Mutating a minibinder against a Streptomyces carbohydrate kinase family protein

The target was a carbohydrate kinase family protein from Streptomyces clavuligerus.

Target sequence: MSTRHGTHGTHHGTPATGDRPPCLDPLARLRAPGDPDRDVYLTGTVFLDIILTGLDSAPVRGTESWARGMGSSPGGVANMATALARLGLRTSLAAAFGDDHYGDYCWDALEQGEGIDLSLSRTVPGWHSPVTVSMAYEGERTMVSHGHEAPPPGPRGR

Starting binder sequence: MIEIEISDDFYVEAERERDGDGDYLVVYAYYYDNPDDPKVEVEVKLSATLLPYIEARLELYSRR

Folding the sequences together gives this model.
Amino acid sequence: MSTRHGTHGTHHGTPATGDRPPCLDPLARLRAPGDPDRDVYLTGTVFLDIILTGLDSAPVRGTESWARGMGSSPGGVANMATALARLGLRTSLAAAFGDDHYGDYCWDALEQGEGIDLSLSRTVPGWHSPVTVSMAYEGERTMVSHGHEAPPPGPRGR
Amino acid sequence: MIEIEISDDFYVEAERERDGDGDYLVVYAYYYDNPDDPKVEVEVKLSATLLPYIEARLELYSRR
Repeated sequence: MSTRHGTHGTHHGTPATGDRPPCLDPLARLRAPGDPDRDVYLTGTVFLDIILTGLDSAPVRGTESWARGMGSSPGGVANMATALARLGLRTSLAAAFGDDHYGDYCWDALEQGEGIDLSLSRTVPGWHSPVTVSMAYEGERTMVSHGHEAPPPGPRGR
Repeated sequence: MIEIEISDDFYVEAERERDGDGDYLVVYAYYYDNPDDPKVEVEVKLSATLLPYIEARLELYSRR
């Protein structure tokens, strides 16, 4: 819901021009020509992390545990990229993303949700996103991961 | 050193460090259930332009 109230009032609840959001780089006025466009460049594997919490019993073969909560977020190298971006560093991430719903979720969460530059990243046709499922019980965590090695970037690296 | 939650499983500790080569932001990454074995460590050299900004950001996180 980007607006409320249809045709009046809040449709342009936009404050005066002086209240526009600041630029993505609050230090832009202090940077010199020739400074790098990004503060940090990262590369690595991005997983979709599925995190089950509040299990009513330990995961045991042949049984079913019920989790009271579930979260998801981009994981792997994306955890560090997110941390750096939240500290205000202009962060660029070069990674491969699946062309599936998991890859779309991770891309949007990192780019739109965290302001991370993904211009050096790629969506790989026909490639399944890596996934980790995490289950925490009584201070211990069990994880199961699945993924395929990403093809090398560019036409030469098929 | 400050602590920043990233997800339900993962957090980072961050601090500014200084040595003979300059100022750095150092970030240690942990899973909550294994805080004595950090998974990732990153160092970012801070220019004179970034240093006061990063210090202000660390201060804001320490108050939350």

All structures and changes in binding described here were computed, and none was confirmed by measurement.

The first mutant, p.Asp33Ala, was a probable wash against the target. Asp33, in a binder loop, had formed a salt bridge with target Arg141 and a hydrogen bond to its backbone. Alanine gave up both but still rested against the arginine, suggesting that these polar bonds added little net benefit. The starting design remained the running best.

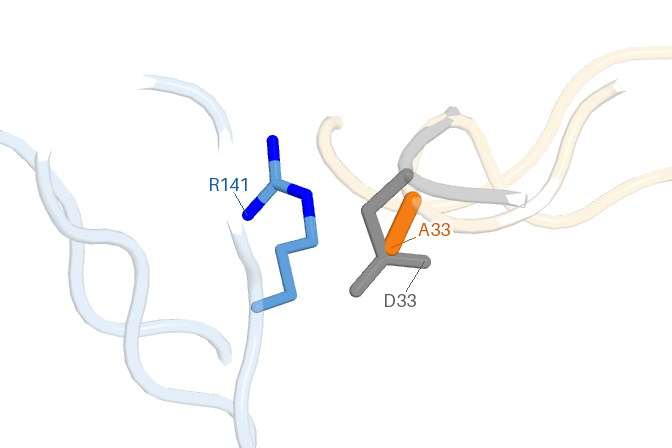
The p.Asp33Ala site beside target Arg141, with the old side chain in gray, the new one in orange and target residues in blue. Here and below, any dashes link polar atoms that lie close in one sampled model; some don't hold up in repeat predictions, and the text doesn't count them.

For p.Tyr31Asp, predicted binding was steady. Tyr31, on the binder's third strand, had lain against target Arg141, whereas the shorter aspartate made no lasting contact. Binder Asp33 also lost its hydrogen bond to the Arg141 backbone, and binder Leu50 left target Asp39. The aromatic ring appeared dispensable, but the mutation was not kept.

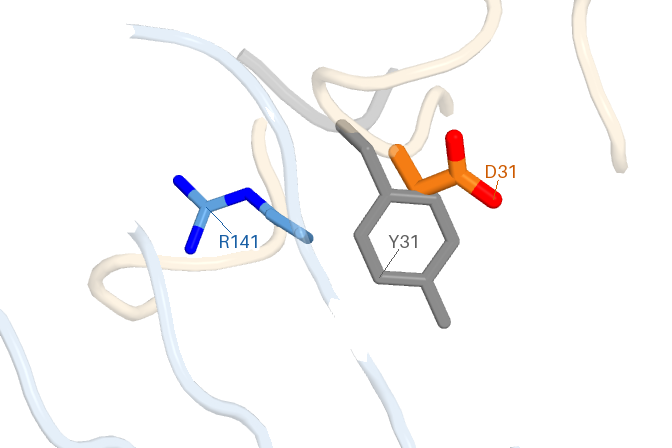
The p.Tyr31Asp site with target Arg141.

Grafting p.Ile4Val + p.Ile6Thr + p.Leu25Ile onto the running best was predicted to loosen its grip. The original residues all faced one target helix: Ile4 and Leu25 met Leu87, while Ile6 met Thr82 and Ala83. The mutant could not be placed reliably on the target. Shortening, reshaping and adding polarity to this hydrophobic patch may have spoiled its fit, though no single mutation could be blamed.

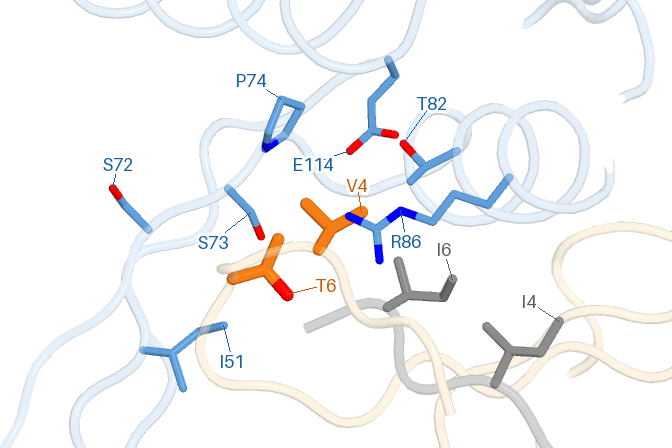
The p.Ile6Thr and p.Ile4Val sites, with target residues including Ile51, Thr82 and Arg86.

The mutant p.Val42Ala was a probable impairment. Val42, on the binder's fourth strand, had packed against Met80 of the same target helix, and with alanine the binding position became uncertain. Valine both covers more hydrophobic surface and favors strands more than alanine does, so either packing or the binder's sheet could have suffered.

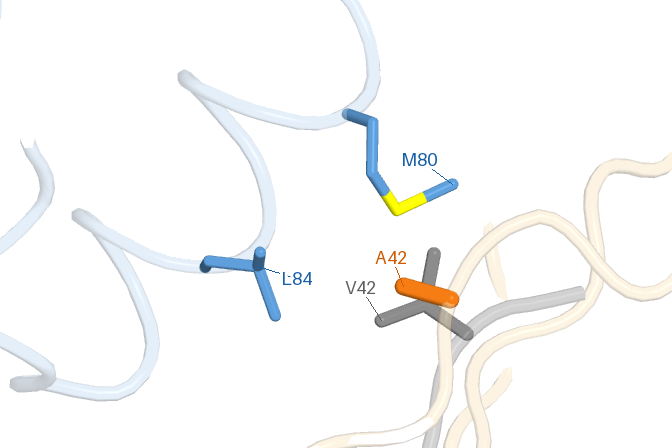
The p.Val42Ala site with target Met80 and Leu84.

With p.Asp9Val, predicted binding was lower. From the loop after the binder's first strand, Asp9 had touched target Ile51, hydrogen-bonded to Ser134 and formed a salt bridge with Arg141, all on target strands. Valine can make neither polar interaction with its side chain, and the mutant had no dependable docked structure. This acid seemed to matter more than Asp33, although both paired with the same arginine.

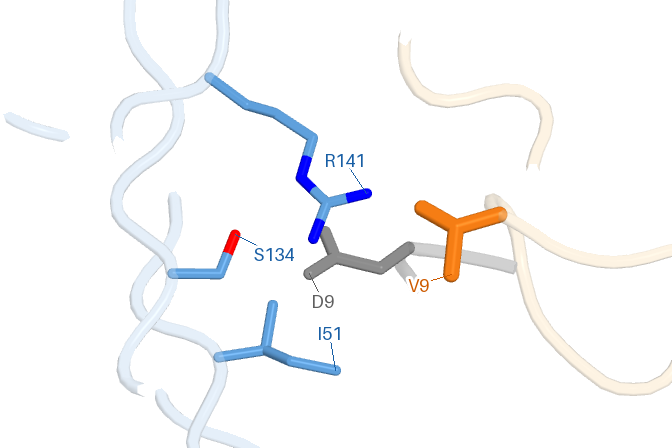
The p.Asp9Val site with target Ile51, Ser134 and Arg141.

Adding p.Glu5Lys was predicted to improve the grip greatly. Residue 5, on the binder's first strand, made a backbone hydrogen bond to target Arg86 both before and after, and binder Asp8 gained contact with target Thr53. These contacts did not explain so large a gain. Reversing a charge in an acid-rich binder might have eased repulsion within it or with the target. This mutant became the running best.

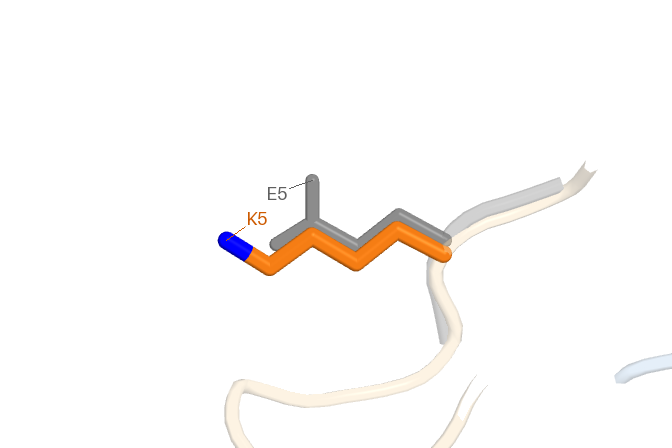
The p.Glu5Lys site, with no target residue near enough to be drawn.

The combination p.Asp9Phe + p.Asp33Val + p.Pro52Gly was a probable large impairment. Both binder aspartates had formed salt bridges with target Arg141, and Asp33 had also touched Glu140. Pro52, in the binder's helix, had no persistent target contact. No trustworthy complex emerged. Removing both acids plausibly left Arg141 without a partner, but that effect could not be separated from the change in the helix.

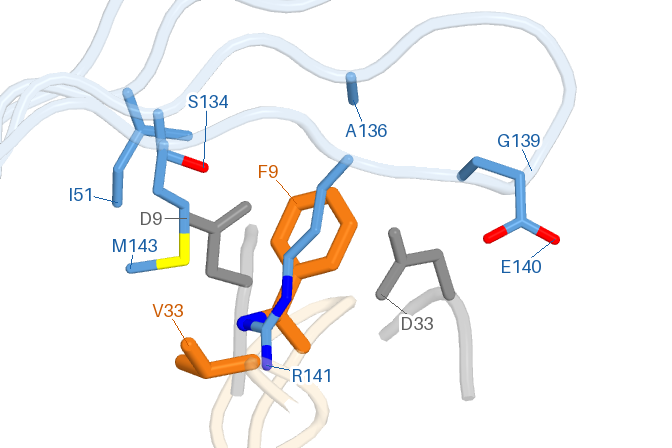
The p.Asp9Phe and p.Asp33Val sites, with target residues including Ile51, Ser134, Glu140 and Arg141.

For p.Tyr30Ile, predicted binding was much lower. Tyr30, on the binder's third strand, had not been in regular contact with the target, yet its replacement left the docking unresolved. Interface contacts offered no explanation. Neighboring strand residues point to opposite faces of a sheet, so this ring may have supported the fold from behind the binding face.

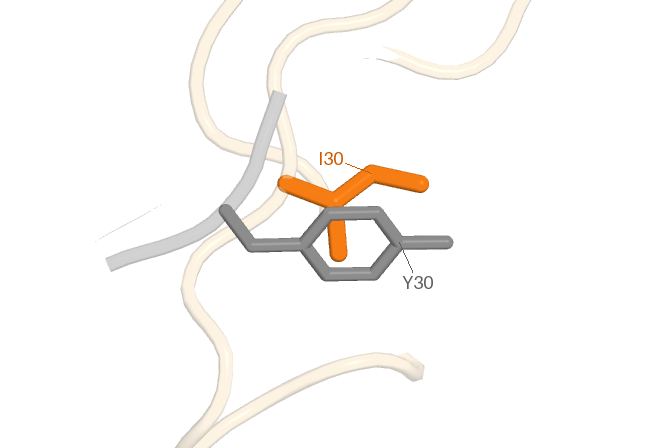
The p.Tyr30Ile site, with no target residue close enough to appear.

Grafting p.Ile6Leu + p.Asp9Phe + p.Asp36Gly onto the running best loosened its predicted grip sharply. Ile6 had sat against target Asn79, Thr82 and Ala83, Asp9 had bonded to Ser134 and Arg141, and Asp36, in a binder loop, had made no stable contact. The mutant found no convincing placement. Losing Asp9 was a reasonable suspect given the valine result, but the other mutations could also have contributed.

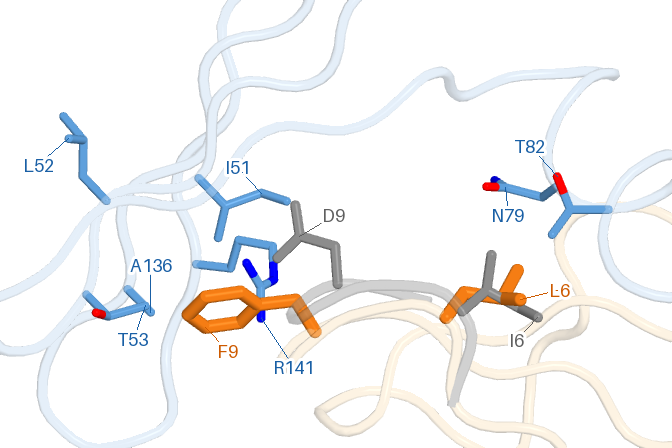
The p.Asp9Phe and p.Ile6Leu sites, with target residues including Ile51, Asn79, Thr82 and Arg141.

On its own, p.Pro52Gly was a probable large impairment. The complex became uncertain even though binder Pro52 had no lasting target contact to lose. Proline restricts the backbone and glycine frees it, so the mutation may have loosened the early part of the binder's helix. Because it was enough by itself, the earlier mutant containing it could not be read as evidence about the two aspartates.

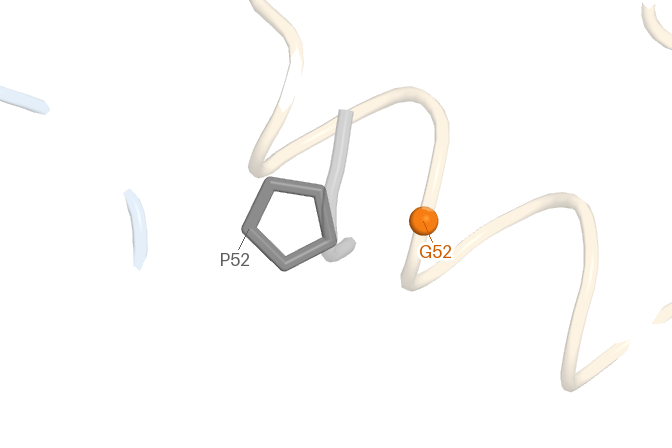
The p.Pro52Gly site, with no target residue within drawing range.

For p.Tyr53Ile, predicted binding was higher. Tyr53, in the binder's helix, had packed against target Leu27 and Gly88. Isoleucine kept Leu27 and met Arg31 in place of Gly88. Binder Thr49 also reached target Arg31, while binder Tyr61 lost its hydrogen bond to the Arg86 backbone. A compact aliphatic side chain may have let the helix settle better against this edge of the site. The new running best carried p.Glu5Lys + p.Tyr53Ile.

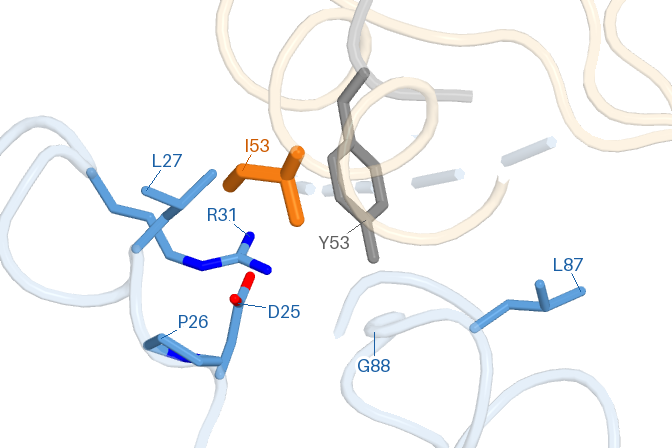
The p.Tyr53Ile site, with target residues including Leu27, Arg31 and Gly88.

Introducing p.Ile6Leu alone was predicted to weaken the grip greatly. Binder Ile6 had fitted against target Asn79, Thr82 and Ala83, and the leucine mutant could not be docked with any certainty. The two side chains are similar in size and hydrophobicity, but isoleucine branches nearer the backbone and favors strands more. In this version of the binder, that difference may have been enough to unsettle the first strand.

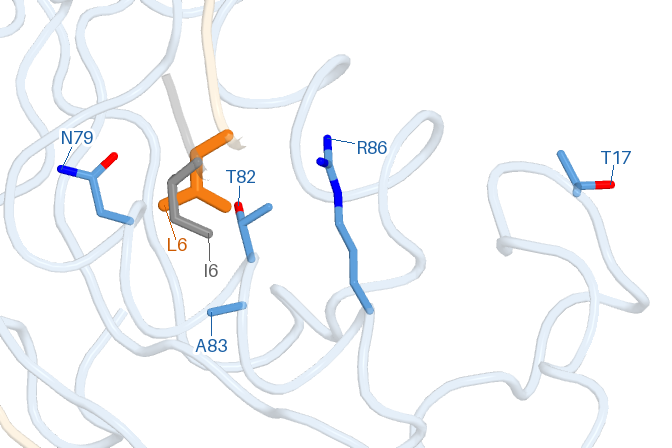
The p.Ile6Leu site, with target residues including Asn79, Thr82, Ala83 and Arg86.

The mutant p.Glu41Tyr + p.Leu50Ala + p.Arg57Gln was a probable large impairment. In the binder's helix, Leu50 had packed against target Asp39 and Leu89, contacts that alanine lost. Gln57 still touched target Leu87 but lacked the arginine's hydrogen bond to the Arg86 backbone. On the fourth strand, Tyr41 only grazed target Arg4, where glutamate had made no regular contact. The binder shifted, and its Thr49 left target Arg31. Weaker anchoring of the helix was a plausible cause, though the individual contributions were unknown.

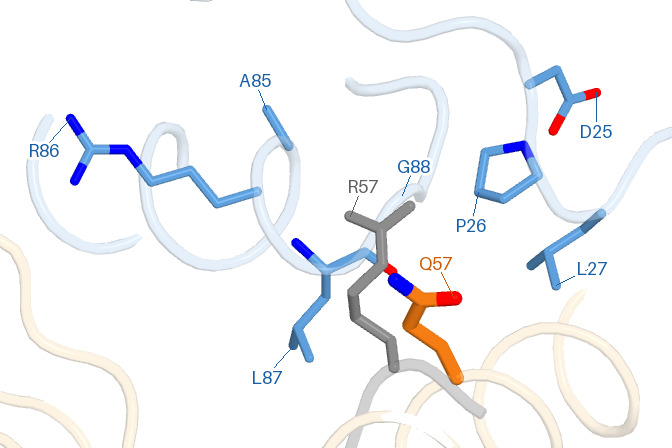
The p.Arg57Gln site, with target residues including Arg86, Leu87 and Gly88.

With p.Phe10Gln, predicted binding was much lower. Phe10, on the binder's second strand, had lain against target Asn79, and the mutant had no well-defined binding position. Glutamine might seem a natural partner for asparagine, but polar groups pair well only in the right geometry. A broad, rigid ring probably supplied packing that the flexible amide could not.

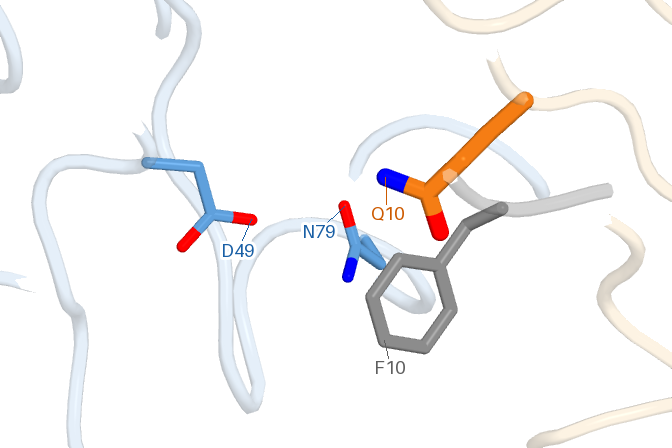
The p.Phe10Gln site with target Asp49 and Asn79.

Grafting p.Phe10Tyr + p.Ala29Leu + p.Tyr31Asp onto the running best was predicted to tighten its grip greatly. Tyr10 preserved the ring against target Asn79. On the third strand, Ala29 had only brushed target Met80, whereas leucine packed against Asn79. Asp31 gave up the tyrosine's contacts with target Arg141 and Met143. Fuller packing around Asn79 was a plausible explanation, since p.Tyr31Asp alone had changed little in the starting design, but no mutation could be credited individually. All three were carried into the running best.

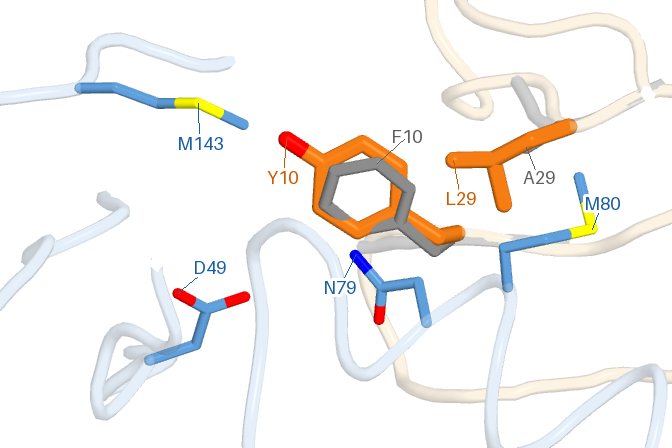
The p.Phe10Tyr and p.Ala29Leu sites with target Asp49, Asn79, Met80 and Met143.

The mutant p.Leu50Pro was a probable large impairment. Binder Leu50 had rested on target Asp39 and Leu89, while proline merely skimmed Asp35. The binder moved: its Leu25 left target Leu87, Ile54 left Leu89, and Arg57 lost its hydrogen bond to the Arg86 backbone. New contacts from binder Ile4, Asp8 and Ala14, to target Arg86, Thr53 and Leu87 respectively, did not compensate. As in the mutant containing Ala50, losing the leucine accompanied a shift, suggesting that it anchored the helix. Proline may also have distorted the backbone.

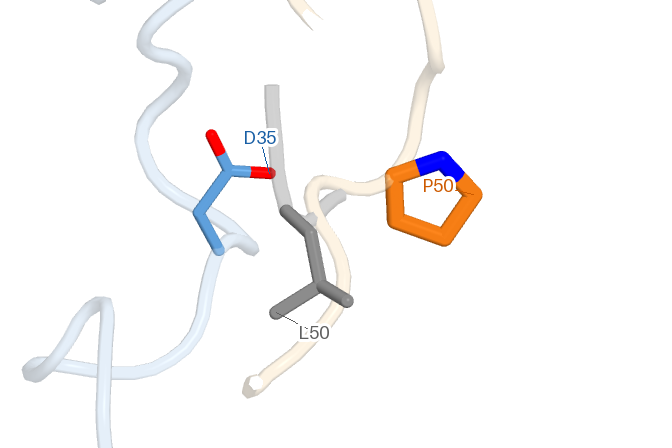
The p.Leu50Pro site with target Asp35.

For p.Asp9Phe alone, predicted binding was lower. The ring packed against target Ile51, Ser134 and Arg141, but the aspartate's hydrogen bond and salt bridge were gone. Binder Asp31 picked up a salt bridge with Arg141, while Asp33 lost its hydrogen bond to that residue's backbone. Together with the valine result, this suggested that hydrophobic contact could not replace a well-placed carboxylate here, even with another acid stepping in.

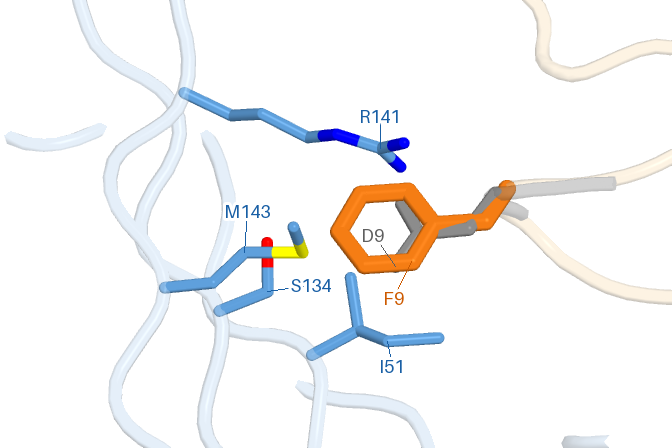
The p.Asp9Phe site with target Ile51, Ser134, Arg141 and Met143.

Grafting p.Ile6Leu onto this running best left its predicted grip essentially unchanged. Leucine kept target Asn79 and Ala83 but lost Thr82, and binder Asp8 moved from target Ile51 to Thr53. The same mutation had been very damaging before the changes at binder positions 10, 29 and 31, which may have steadied the interface enough to absorb it. A mutation's effect could thus depend on its background. The running best kept Ile6.

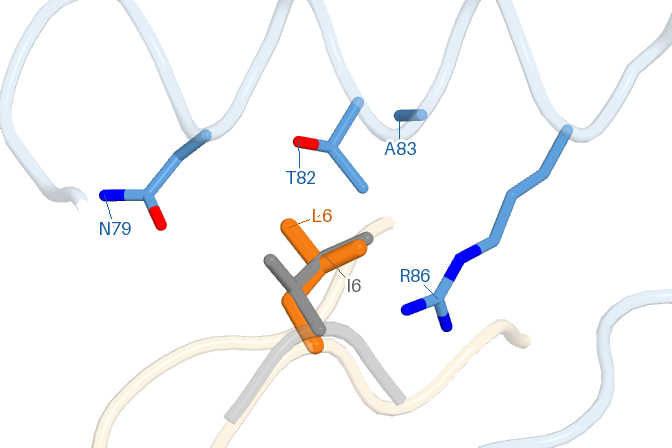
The p.Ile6Leu site with target Asn79, Thr82, Ala83 and Arg86.

The best design overall carried p.Glu5Lys + p.Phe10Tyr + p.Ala29Leu + p.Tyr31Asp + p.Tyr53Ile. It had a confidently modelled interface and was predicted to bind far better than the starting design.

Final binder sequence: MIEIKISDDYYVEAERERDGDGDYLVVYLYDYDNPDDPKVEVEVKLSATLLPIIEARLELYSRR

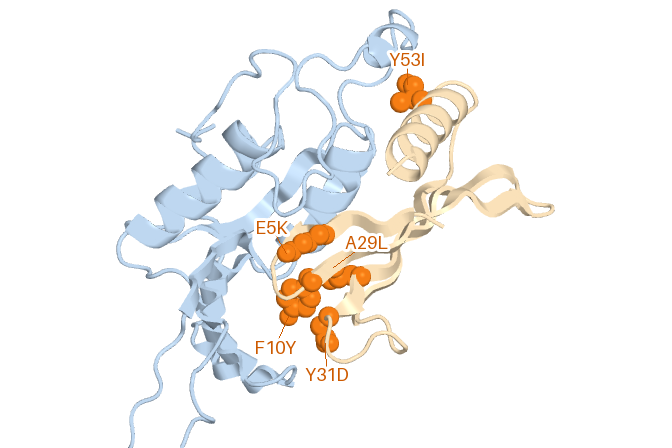
The whole final complex, with the target in pale blue, the binder in pale orange and side chains that differ from the start as orange spheres.

For this target, the predictions favored broad hydrophobic coverage of the helix running from Asn79 to Leu87. On the binder, that meant an aromatic ring at position 10 and, as part of the best combination, leucine at 29, both against Asn79. It also meant valine at 42 against Met80, and Ile4, Ile6 and Leu25 along the helix, with isoleucine the safer choice at 6. In the binder's own helix, the predictions favored leucine at 50 against target Leu89 and isoleucine over tyrosine at 53. Arg57 bonded to the target's Arg86 backbone, although it was never changed alone.

The clearest polar preference was for aspartate at binder position 9, facing target Ser134 and Arg141, while Tyr31 and the charge at 33 appeared dispensable. Lysine was strongly favored over glutamate at 5, for reasons the contacts left open. The predictions argued against hydrophobic residues at 9, glutamine at 10, alanine at 42 and proline at 50. They also favored keeping Tyr30 and Pro52, which made no steady target contact but may have held the binder in shape.